# Side-chain choices in an antibody Fv against an FDX-ACB domain

## The starting design

The starting design was an antibody Fv modelled against the FDX-ACB domain of the phenylalanine--tRNA ligase beta subunit from Mesoplasma florum. Nothing was measured at the bench: all structures and binding effects were computed.

Target sequence: SKFQKSTRDISFELSNDVNFDTIVKAMLKDLNYLTNYKVIDKYSDEQMDKENISSLTVKLSFNSLDHQLTEKEINDDFEKILNNLKELKVKVR

Starting Fv: VH: QVQLVQSGAEVKKPGASVKVSCKAFGYTFTSGFMHWVRQAPGQGLEWVGWINPKGGVANYAQKFQGRVTMTRDTSISTAYMELSRLRSDDTAVYYCARIADPDPDHNIWGQGTMVTVSS VL: DIQMTQSPSSVSASVGDRVTIACRASESIRKLLNWYQQRPGKAPQLLIYAASSLASGVPSRFSGSGSGTDFTLTINSLQPEDFATYYCQQLLTPPFTFGGGTKLEIK

Predicted structure:
């Protein structure tokens, strides 16, 4: 694409026992402009270890073939991702 | 049933381009990303990139950046991978696949397309 | 990029044997690891997902274990159809890299 990509970061907490494959499927489902993601941070601390949880931060990339994306277009996809994660009871930070 | 059917084998000269097609059957083509993976003869699997078929923008492994283009035509549920400036070490079977999906019905690979690059 | 290292690169075994194949990631991938079986001339087929979950239709003699960086595929009581090449793949983050493969040959 010849248009400038946009990125958004999302951090969420999940149980270490949760099947992350299900979360990835939800994150990628039916999105208009998502082009890629990258896990950029993996975090836990003593309190989180006791609760058997950890945090992941994911950088999401958005672009289109034929126009520069507007904030609304990016936010529509981003909100869909947030809603999909909420349905899986994933705590978004 | 869910199936990915790829175009036939290709023989090319160094410097040429090849375009492989992958037609999807039995599921909503735009519901998830399509991956491309290659395998040189006697070698392992190598991830080439993936495309969100809904928006049509792809992302590639660094090794292929600048030489590969992934596209799709949603009206015929078909994904394409084009590799340019071919070299002999691009000789491989090229697969399209739905991967990163734990559902066996949705983790489906095409039959592969052999691309041979020889002088 | 996350490098995936498989060992051994090949193993010879007999029908009825138990075989263990290892896969190591260069950084934690949690449990985001697939195992594939590839028979000669065929596309890979999903065997194990999420490190330890059997894909539908896969016999119970296959099992997977591990988390973080160290993973194992175990095949109990090998059958003739199990002689194939096995690959691991990390599914945490693109590029979704594969291990180098382990060829399981009949002794």
């Amino acid at each position: 694409s010849k248009f400038q990509k946009s990125t958004r970061d999302i951090s969420f907490e999940l149980s270490n026992d949760v099947n992350f494959d299900t979360i990835v499927k939800a994150m990628l489902k039916d999105l208009n402009y998502l082009t890629n993601y990258k896990v950029i941070d993996k975090y836990s601390d003593e309190q989180m270890d006791k609760e058997n949880i950890s945090s992941l931060t994911v950088k999401l990339s958005f672009n289109s073939l034929d126009h520069q994306l507007t904030e609304k277009e990016i936010n529509d996809d981003f909100e869909k991702i947030l809603n999909n994660l909420k349905e899986l009871k994933v705590k978004v930070r | 049933q869910v199936q990915l059917v790829q175009s036939g084998a290709e023989v090319k000269k160094p410097g040429a381009s090849v375009k492989v097609s992958c037609k999807a059957f039995g599921y909503t083509f735009t519901s998830g990303f399509m991956h491309w993976v290659r395998q040189a003869p006697g070698q392992g699997l190598e991830w080439v990139g993936w495309i969100n078929p809904k928006g049509g923008v792809a992302n590639y492994a660094q090794k292929f950046q600048g030489r590969v283009t992934m596209t799709r035509d949603t009206s015929i549920s078909t994904a394409y991978m084009e590799l340019s400036r071919l070299r002999s070490d691009d000789t491989a079977v090229y697969y399209c696949a739905r991967i990163a999906d734990p559902d066996p019905d949705h983790n489906i690979w095409g039959q592969g397309t052999m691309v041979t690059v020889s002088s | 990029d996350i490098q995936m290292t498989q060992s051994p690169s090949s193993v010879s075994a007999s029908v009825g044997d138990r075989v263990t194949i290892a896969c190591r990631a260069s950084e934690s991938i949690r449990k985001l690891l697939n195992w594939y079986q590839q028979r000669p001339g065929k596309a890979p087929q999903l065997l194990i997902y999420a490190a330890s979950s059997l894909a539908s239709g896969v016999p119970s003699r296959f099992s997977g274990s591990g988390s973080g960086t160290d993973f194992t595929l175990t095949i109990n009581s090998l059958q003739p159809e199990d002689f194939a090449t096995y690959y691991c793949q990390q599914l945490l983050t693109p590029p979704f890299t594969f291990g180098g493969g382990t060829k399981l040959e009949i002794k």

Numbering is sequential along each chain, and VH or VL marks binder residues.

VH Phe33 and Trp50 lay against the target around Leu28 and Leu34 to Tyr37, with VH Asn52 hydrogen-bonded to nearby backbone. CDR-L3 covered target Phe20, Tyr37 and Val39. Salt bridges joined VH Asp101 to target Lys25 and VL Glu27 to target Lys42. Each candidate was made from, and compared with, the current lead, initially this design.

## VL L32V

The L32V form was predicted to perform better against the target than the start, and became the current lead. In CDR-L1, leucine had rested on target Phe20 and Asp21, whereas valine touched only Phe20. A shorter hydrophobic side chain may have fitted more easily beside this helix.

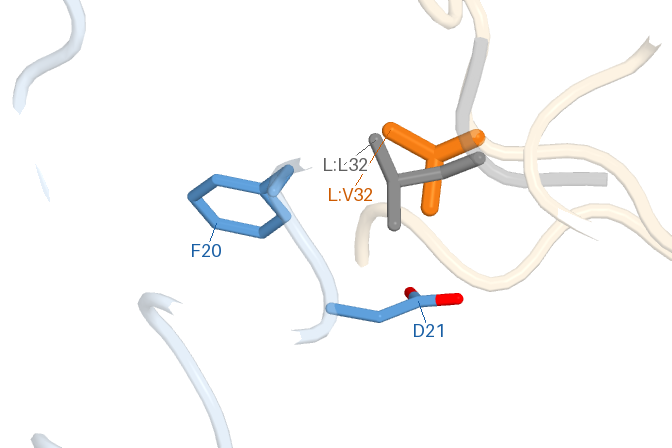
VL L32V beside target Phe20 and Asp21, with the old side chain gray, the new one orange and target residues blue. Dashes in these pictures mark polar contacts in a single prediction; the description keeps to bonds found in a majority of the models.

## VL L91I

With L91I, predicted engagement was preserved, and the lead stood. Both isomers only grazed target Asp21 and Tyr37 from CDR-L3, so branching probably mattered little. The VH Asp101 salt bridge disappeared at no evident cost.

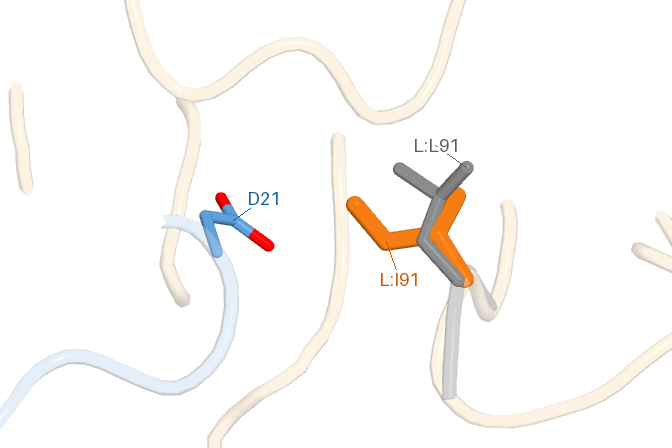
VL L91I near target Asp21.

## VH W50V

W50V was expected to lower affinity sharply and was discarded. The CDR-H2 tryptophan had packed against target Leu28 and Tyr37 and hydrogen-bonded to Asn36. With valine, the Fv could not be placed reliably, plausibly because valine offers neither the broad ring nor its hydrogen-bond donor.

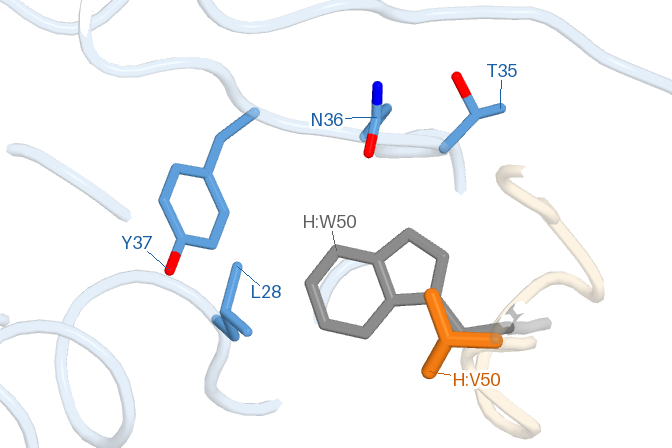
VH W50V laid onto the earlier pose, with target Leu28, Thr35, Asn36 and Tyr37.

## VH N52D

When introduced, N52D severely impaired modelled binding and was rejected. The CDR-H2 asparagine had hydrogen-bonded to the backbone of target Leu31 and Leu34, while aspartate gave no dependable pose. Although similar in shape, aspartate lacks the amide donor and would probably repel backbone carbonyls.

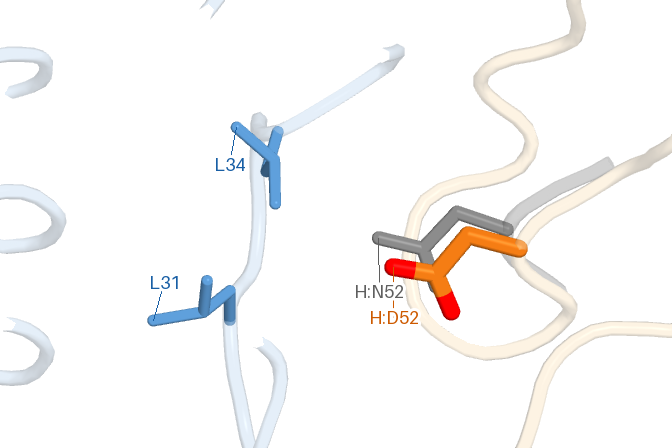
VH N52D laid onto the earlier pose, with target Leu31 and Leu34.

## VH P102Y

The P102Y form was predicted to perform on a par with the current lead and was not kept. Proline and tyrosine both leaned on target Asp21 from CDR-H3, so the aromatic ring found no new partner. The VH Asp101 salt bridge was again lost.

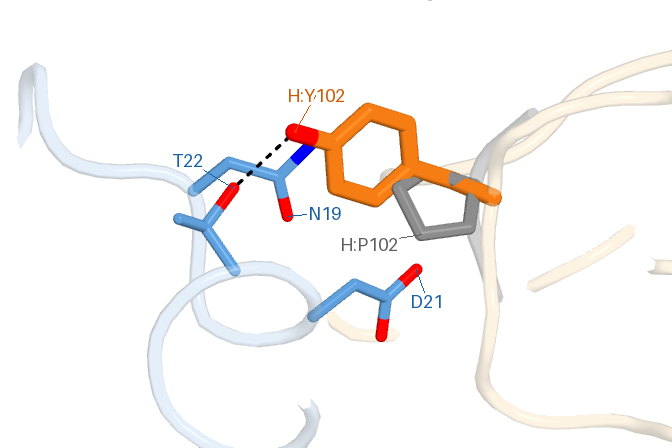
VH P102Y near target Asn19, Asp21 and Thr22.

## VH V57S

With V57S, predicted engagement was greatly impaired, so valine stayed. This CDR-H2 residue had nestled among target Thr35, Asn63, Ser64 and Leu65. Serine kept Thr35 and hydrogen-bonded to the Asn63 backbone, but that apparently could not replace the lost packing. The VH Asp101 salt bridge also went, though neutral candidates shared that loss.

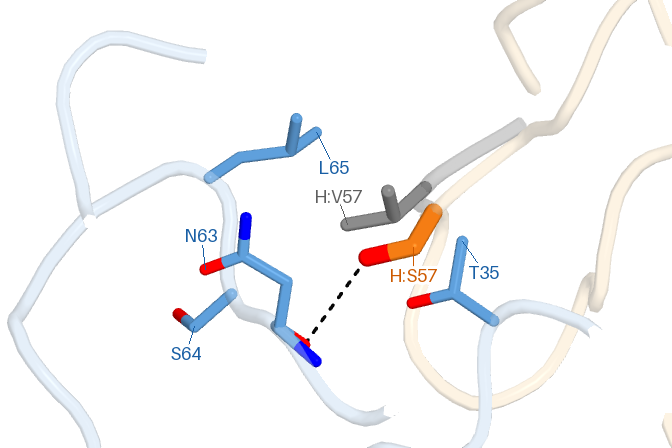
VH V57S among target Thr35, Asn63, Ser64 and Leu65.

## VL Y49N

Y49N was expected to leave affinity intact and was not adopted. The framework tyrosine had only brushed target Asn19, while asparagine hydrogen-bonded to target Asp21 and Lys25. VH Ser31, VH Ala100 and VL Val32 also gained contacts, and VH Asp101 lost its bridge. New polar bonds may only have repaid the cost of displacing water.

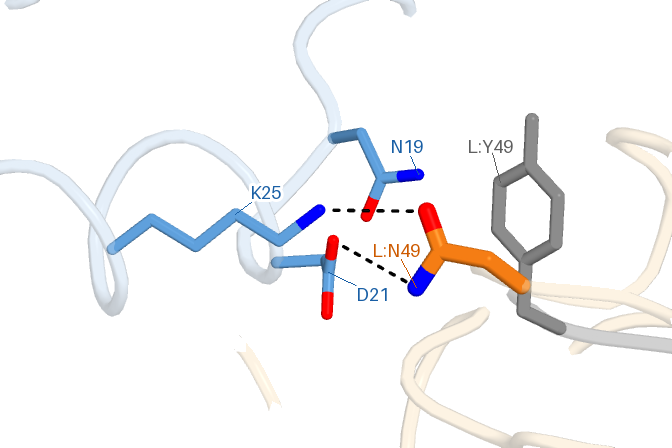
VL Y49N near target Asn19, Asp21 and Lys25.

## VH H106G

Introducing H106G had essentially no effect on computed binding, and the lead was unchanged. The CDR-H3 histidine had scarcely reached target Lys25, and glycine made no lasting contact, suggesting a peripheral position. Elsewhere, VL Arg30 gained a hydrogen bond to the backbone of target Ser15.

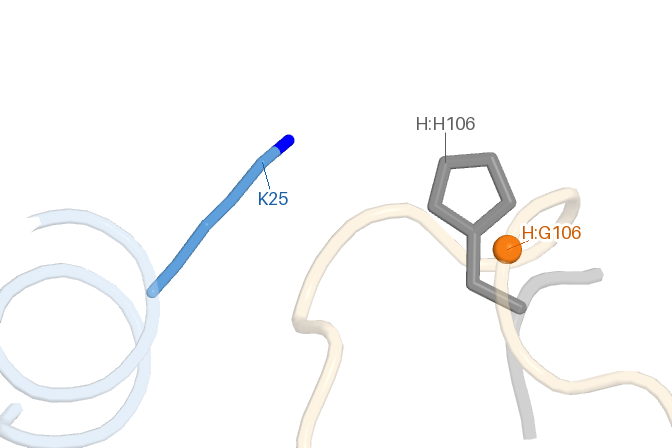
VH H106G near target Lys25.

## VH F33Y

The F33Y form was predicted to perform far worse than the current lead and was dropped. The CDR-H1 phenylalanine had sat against target Leu28, Leu34 and Thr35, and tyrosine left the pose uncertain. This largely nonpolar patch may have had neither room nor a partner for the added hydroxyl.

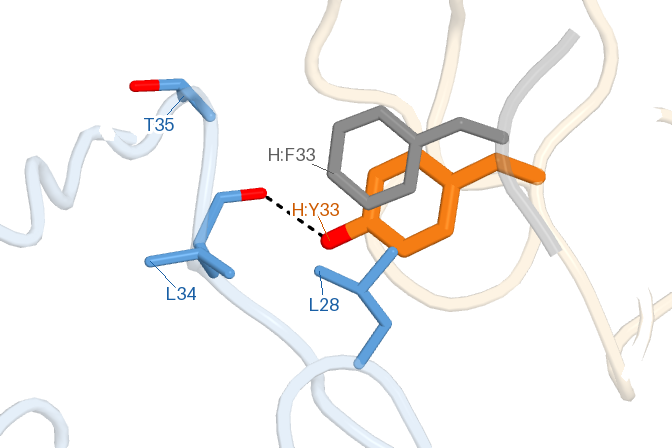
VH F33Y against target Leu28, Leu34 and Thr35.

## VH G55F

With G55F, modelled engagement was badly impaired, so glycine remained. It had lightly touched target Asn32 and Leu65 from CDR-H2, and no convincing complex emerged with phenylalanine. The ring may have crowded the target loop, or the turn may have needed glycine's backbone freedom.

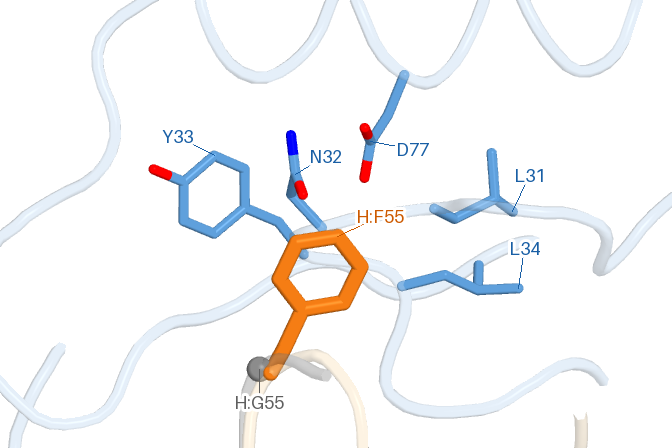
VH G55F laid onto the earlier pose, with target Leu31, Asn32, Tyr33, Leu34 and Asp77.

## VL V32K

V32K was expected to lower affinity steeply and was set aside. Valine had packed against target Phe20, whereas lysine yielded no trustworthy pose. Since valine had also outranked leucine, the site seemed to prefer a compact nonpolar group, even with acidic target Asp21 nearby.

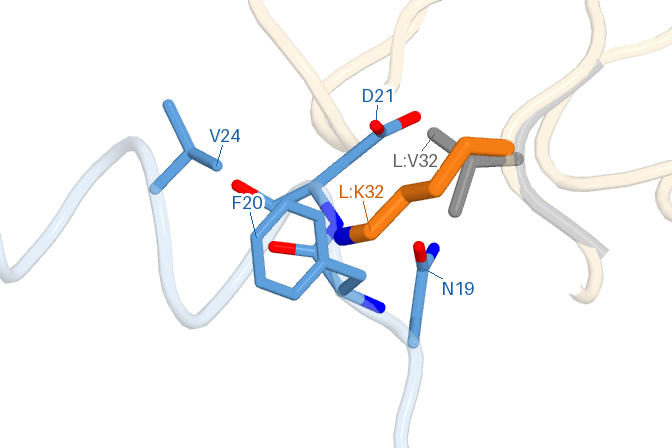
VL V32K laid onto the earlier pose, with target Asn19, Phe20, Asp21 and Val24.

## VL L92D

Once introduced, L92D strongly impaired predicted binding and was rejected. The CDR-L3 leucine had covered target Phe20 and Val39, its backbone hydrogen-bonding to Tyr37. Aspartate instead formed a salt bridge with target Lys42, while VH Phe33, Trp50 and Asn52 lost contact with target Leu34, Leu28 and Leu31, respectively. Removing a hydrophobic anchor apparently shifted the whole Fv.

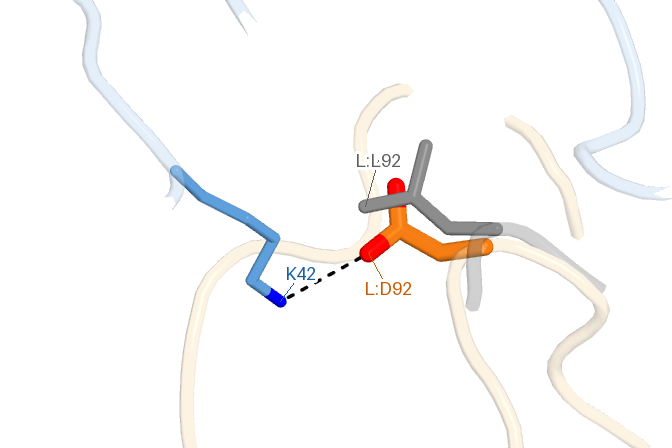
VL L92D with target Lys42, the old binder laid onto the new pose.

## VL L91F

The L91F form matched the current lead in predicted binding and was not carried forward. Like leucine and isoleucine, phenylalanine merely skimmed target Asp21 and Tyr37, consistent with a position tolerant of different hydrophobic shapes.

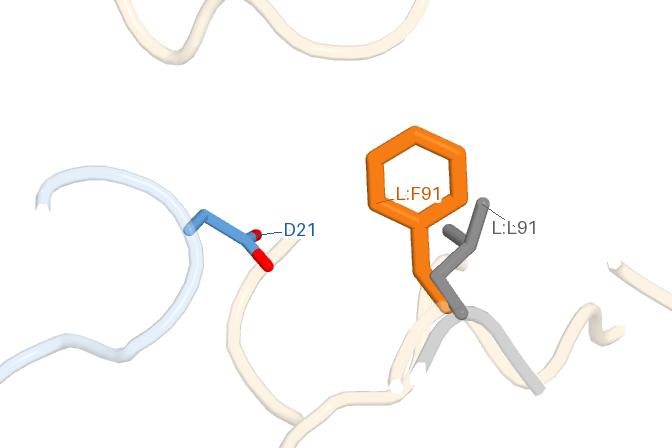
VL L91F near target Asp21.

## VL R30E

With R30E, predicted engagement was enhanced, and this candidate became the current lead. The CDR-L1 arginine had hydrogen-bonded to target Asn16 and Ser54 and lain against Leu56; glutamate rested on target Leu14 instead. VL Val32 and Ala50 gained packing with target Asp21, and VH Ser31 gained a backbone hydrogen bond to target Asp30. VH Asn59 lost its hydrogen bond to target Asn36, and VH Asp101 its salt bridge. The benefit may have come from this resettling, or from placing negative charge near target Lys42.

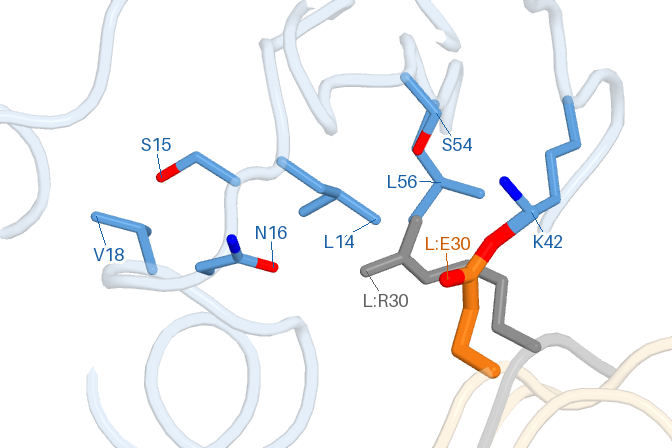
VL R30E with nearby target residues including Leu14, Asn16, Lys42, Ser54 and Leu56.

## VL P95L

P95L was expected to lower affinity greatly and was discarded. Proline had made only glancing contact with target Lys38, and leucine made no stable contact, so the contacts did not explain the loss. Proline may have held CDR-L3 in shape for its neighbours.

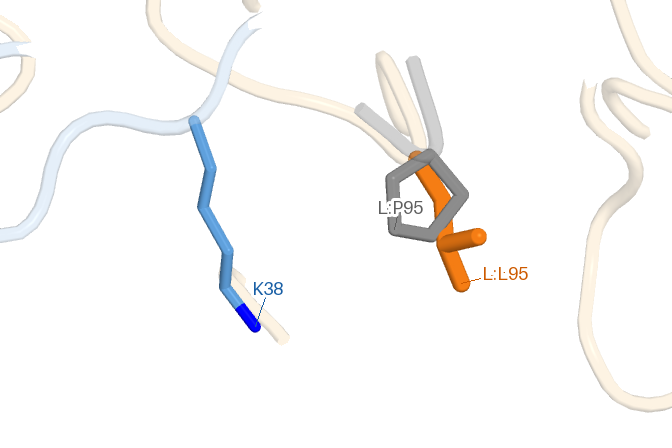
VL P95L near target Lys38.

## VL S53N

Introducing S53N left modelled binding about the same, and serine was retained. Neither residue engaged the target steadily from this CDR-L2 position, so the swap probably changed little at the interface.

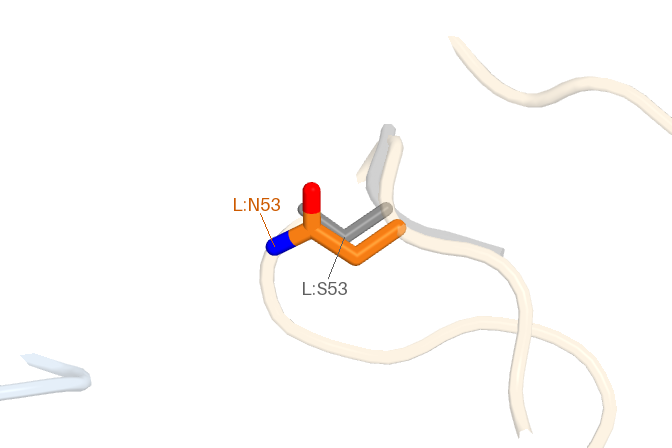
VL S53N, with no target residue close enough to draw.

## VL E30S

The E30S form was predicted to perform worse than the current lead, so glutamate stayed. Serine lost the packing against target Leu14 and found no replacement. This suggested that glutamate contributed through its reach or charge, beyond simply removing arginine.

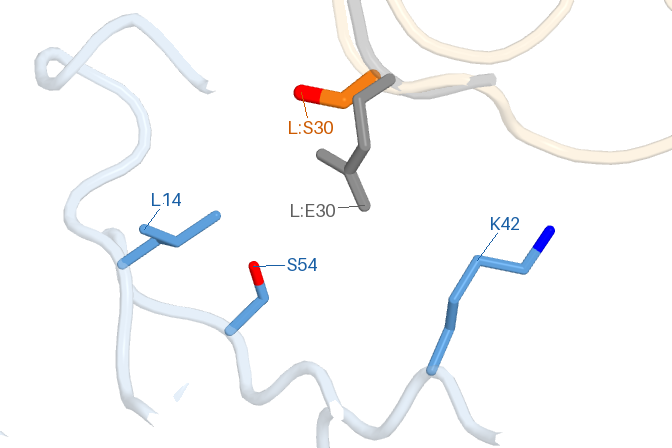
VL E30S near target Leu14, Lys42 and Ser54.

## VH A100L

With A100L, computed engagement was enhanced, and the edit was kept. Alanine had hardly touched target Lys25 from CDR-H3, whereas leucine packed against target Val24, Lys25 and Leu28. The longer side chain probably filled spare space along the helix and buried more nonpolar surface.

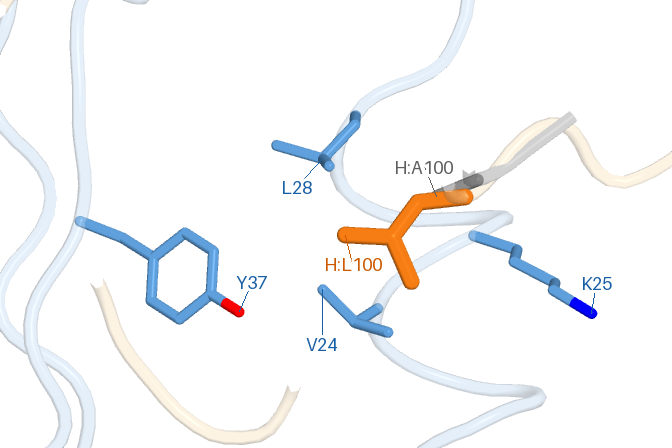
VH A100L with target Val24, Lys25, Leu28 and Tyr37.

## The final design

The best candidate combined VL L32V, VL R30E and VH A100L. It ranked far above the start in predicted binding, and its interface was modelled with confidence.

Final Fv: VH: QVQLVQSGAEVKKPGASVKVSCKAFGYTFTSGFMHWVRQAPGQGLEWVGWINPKGGVANYAQKFQGRVTMTRDTSISTAYMELSRLRSDDTAVYYCARILDPDPDHNIWGQGTMVTVSS VL: DIQMTQSPSSVSASVGDRVTIACRASESIEKVLNWYQQRPGKAPQLLIYAASSLASGVPSRFSGSGSGTDFTLTINSLQPEDFATYYCQQLLTPPFTFGGGTKLEIK

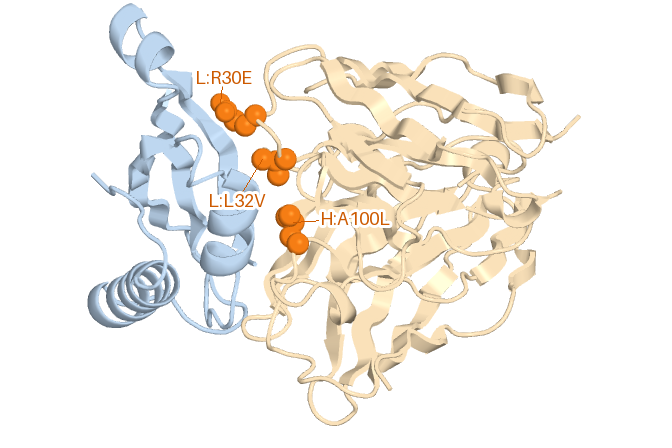
The final complex, with the target pale blue, the binder pale orange and side chains that differ from the start as orange spheres.

## What this target wanted from a binder

The predictions favored well-fitted hydrophobic packing from both chains. Around target Leu28, that meant aromatic VH Phe33 and Trp50 alongside aliphatic VH Leu100, with VH Val57 covering target Thr35 and Leu65. Around target Phe20, it meant VL Leu92 and a compact VL Val32. They also favored a neutral amide at VH 52 for the target's backbone, glutamate at VL 30 beside target Leu14, and keeping VH Gly55 and VL Pro95, probably for clearance or loop shape.

The edits to avoid, by these predictions, put charge or polarity into the hydrophobic contacts, shrank VH Trp50, charged VH Asn52 or added bulk at VH Gly55. The substitutions tried at VL 49, 53 and 91 and VH 102 and 106 made little difference, and the salt bridge to target Lys25 appeared dispensable.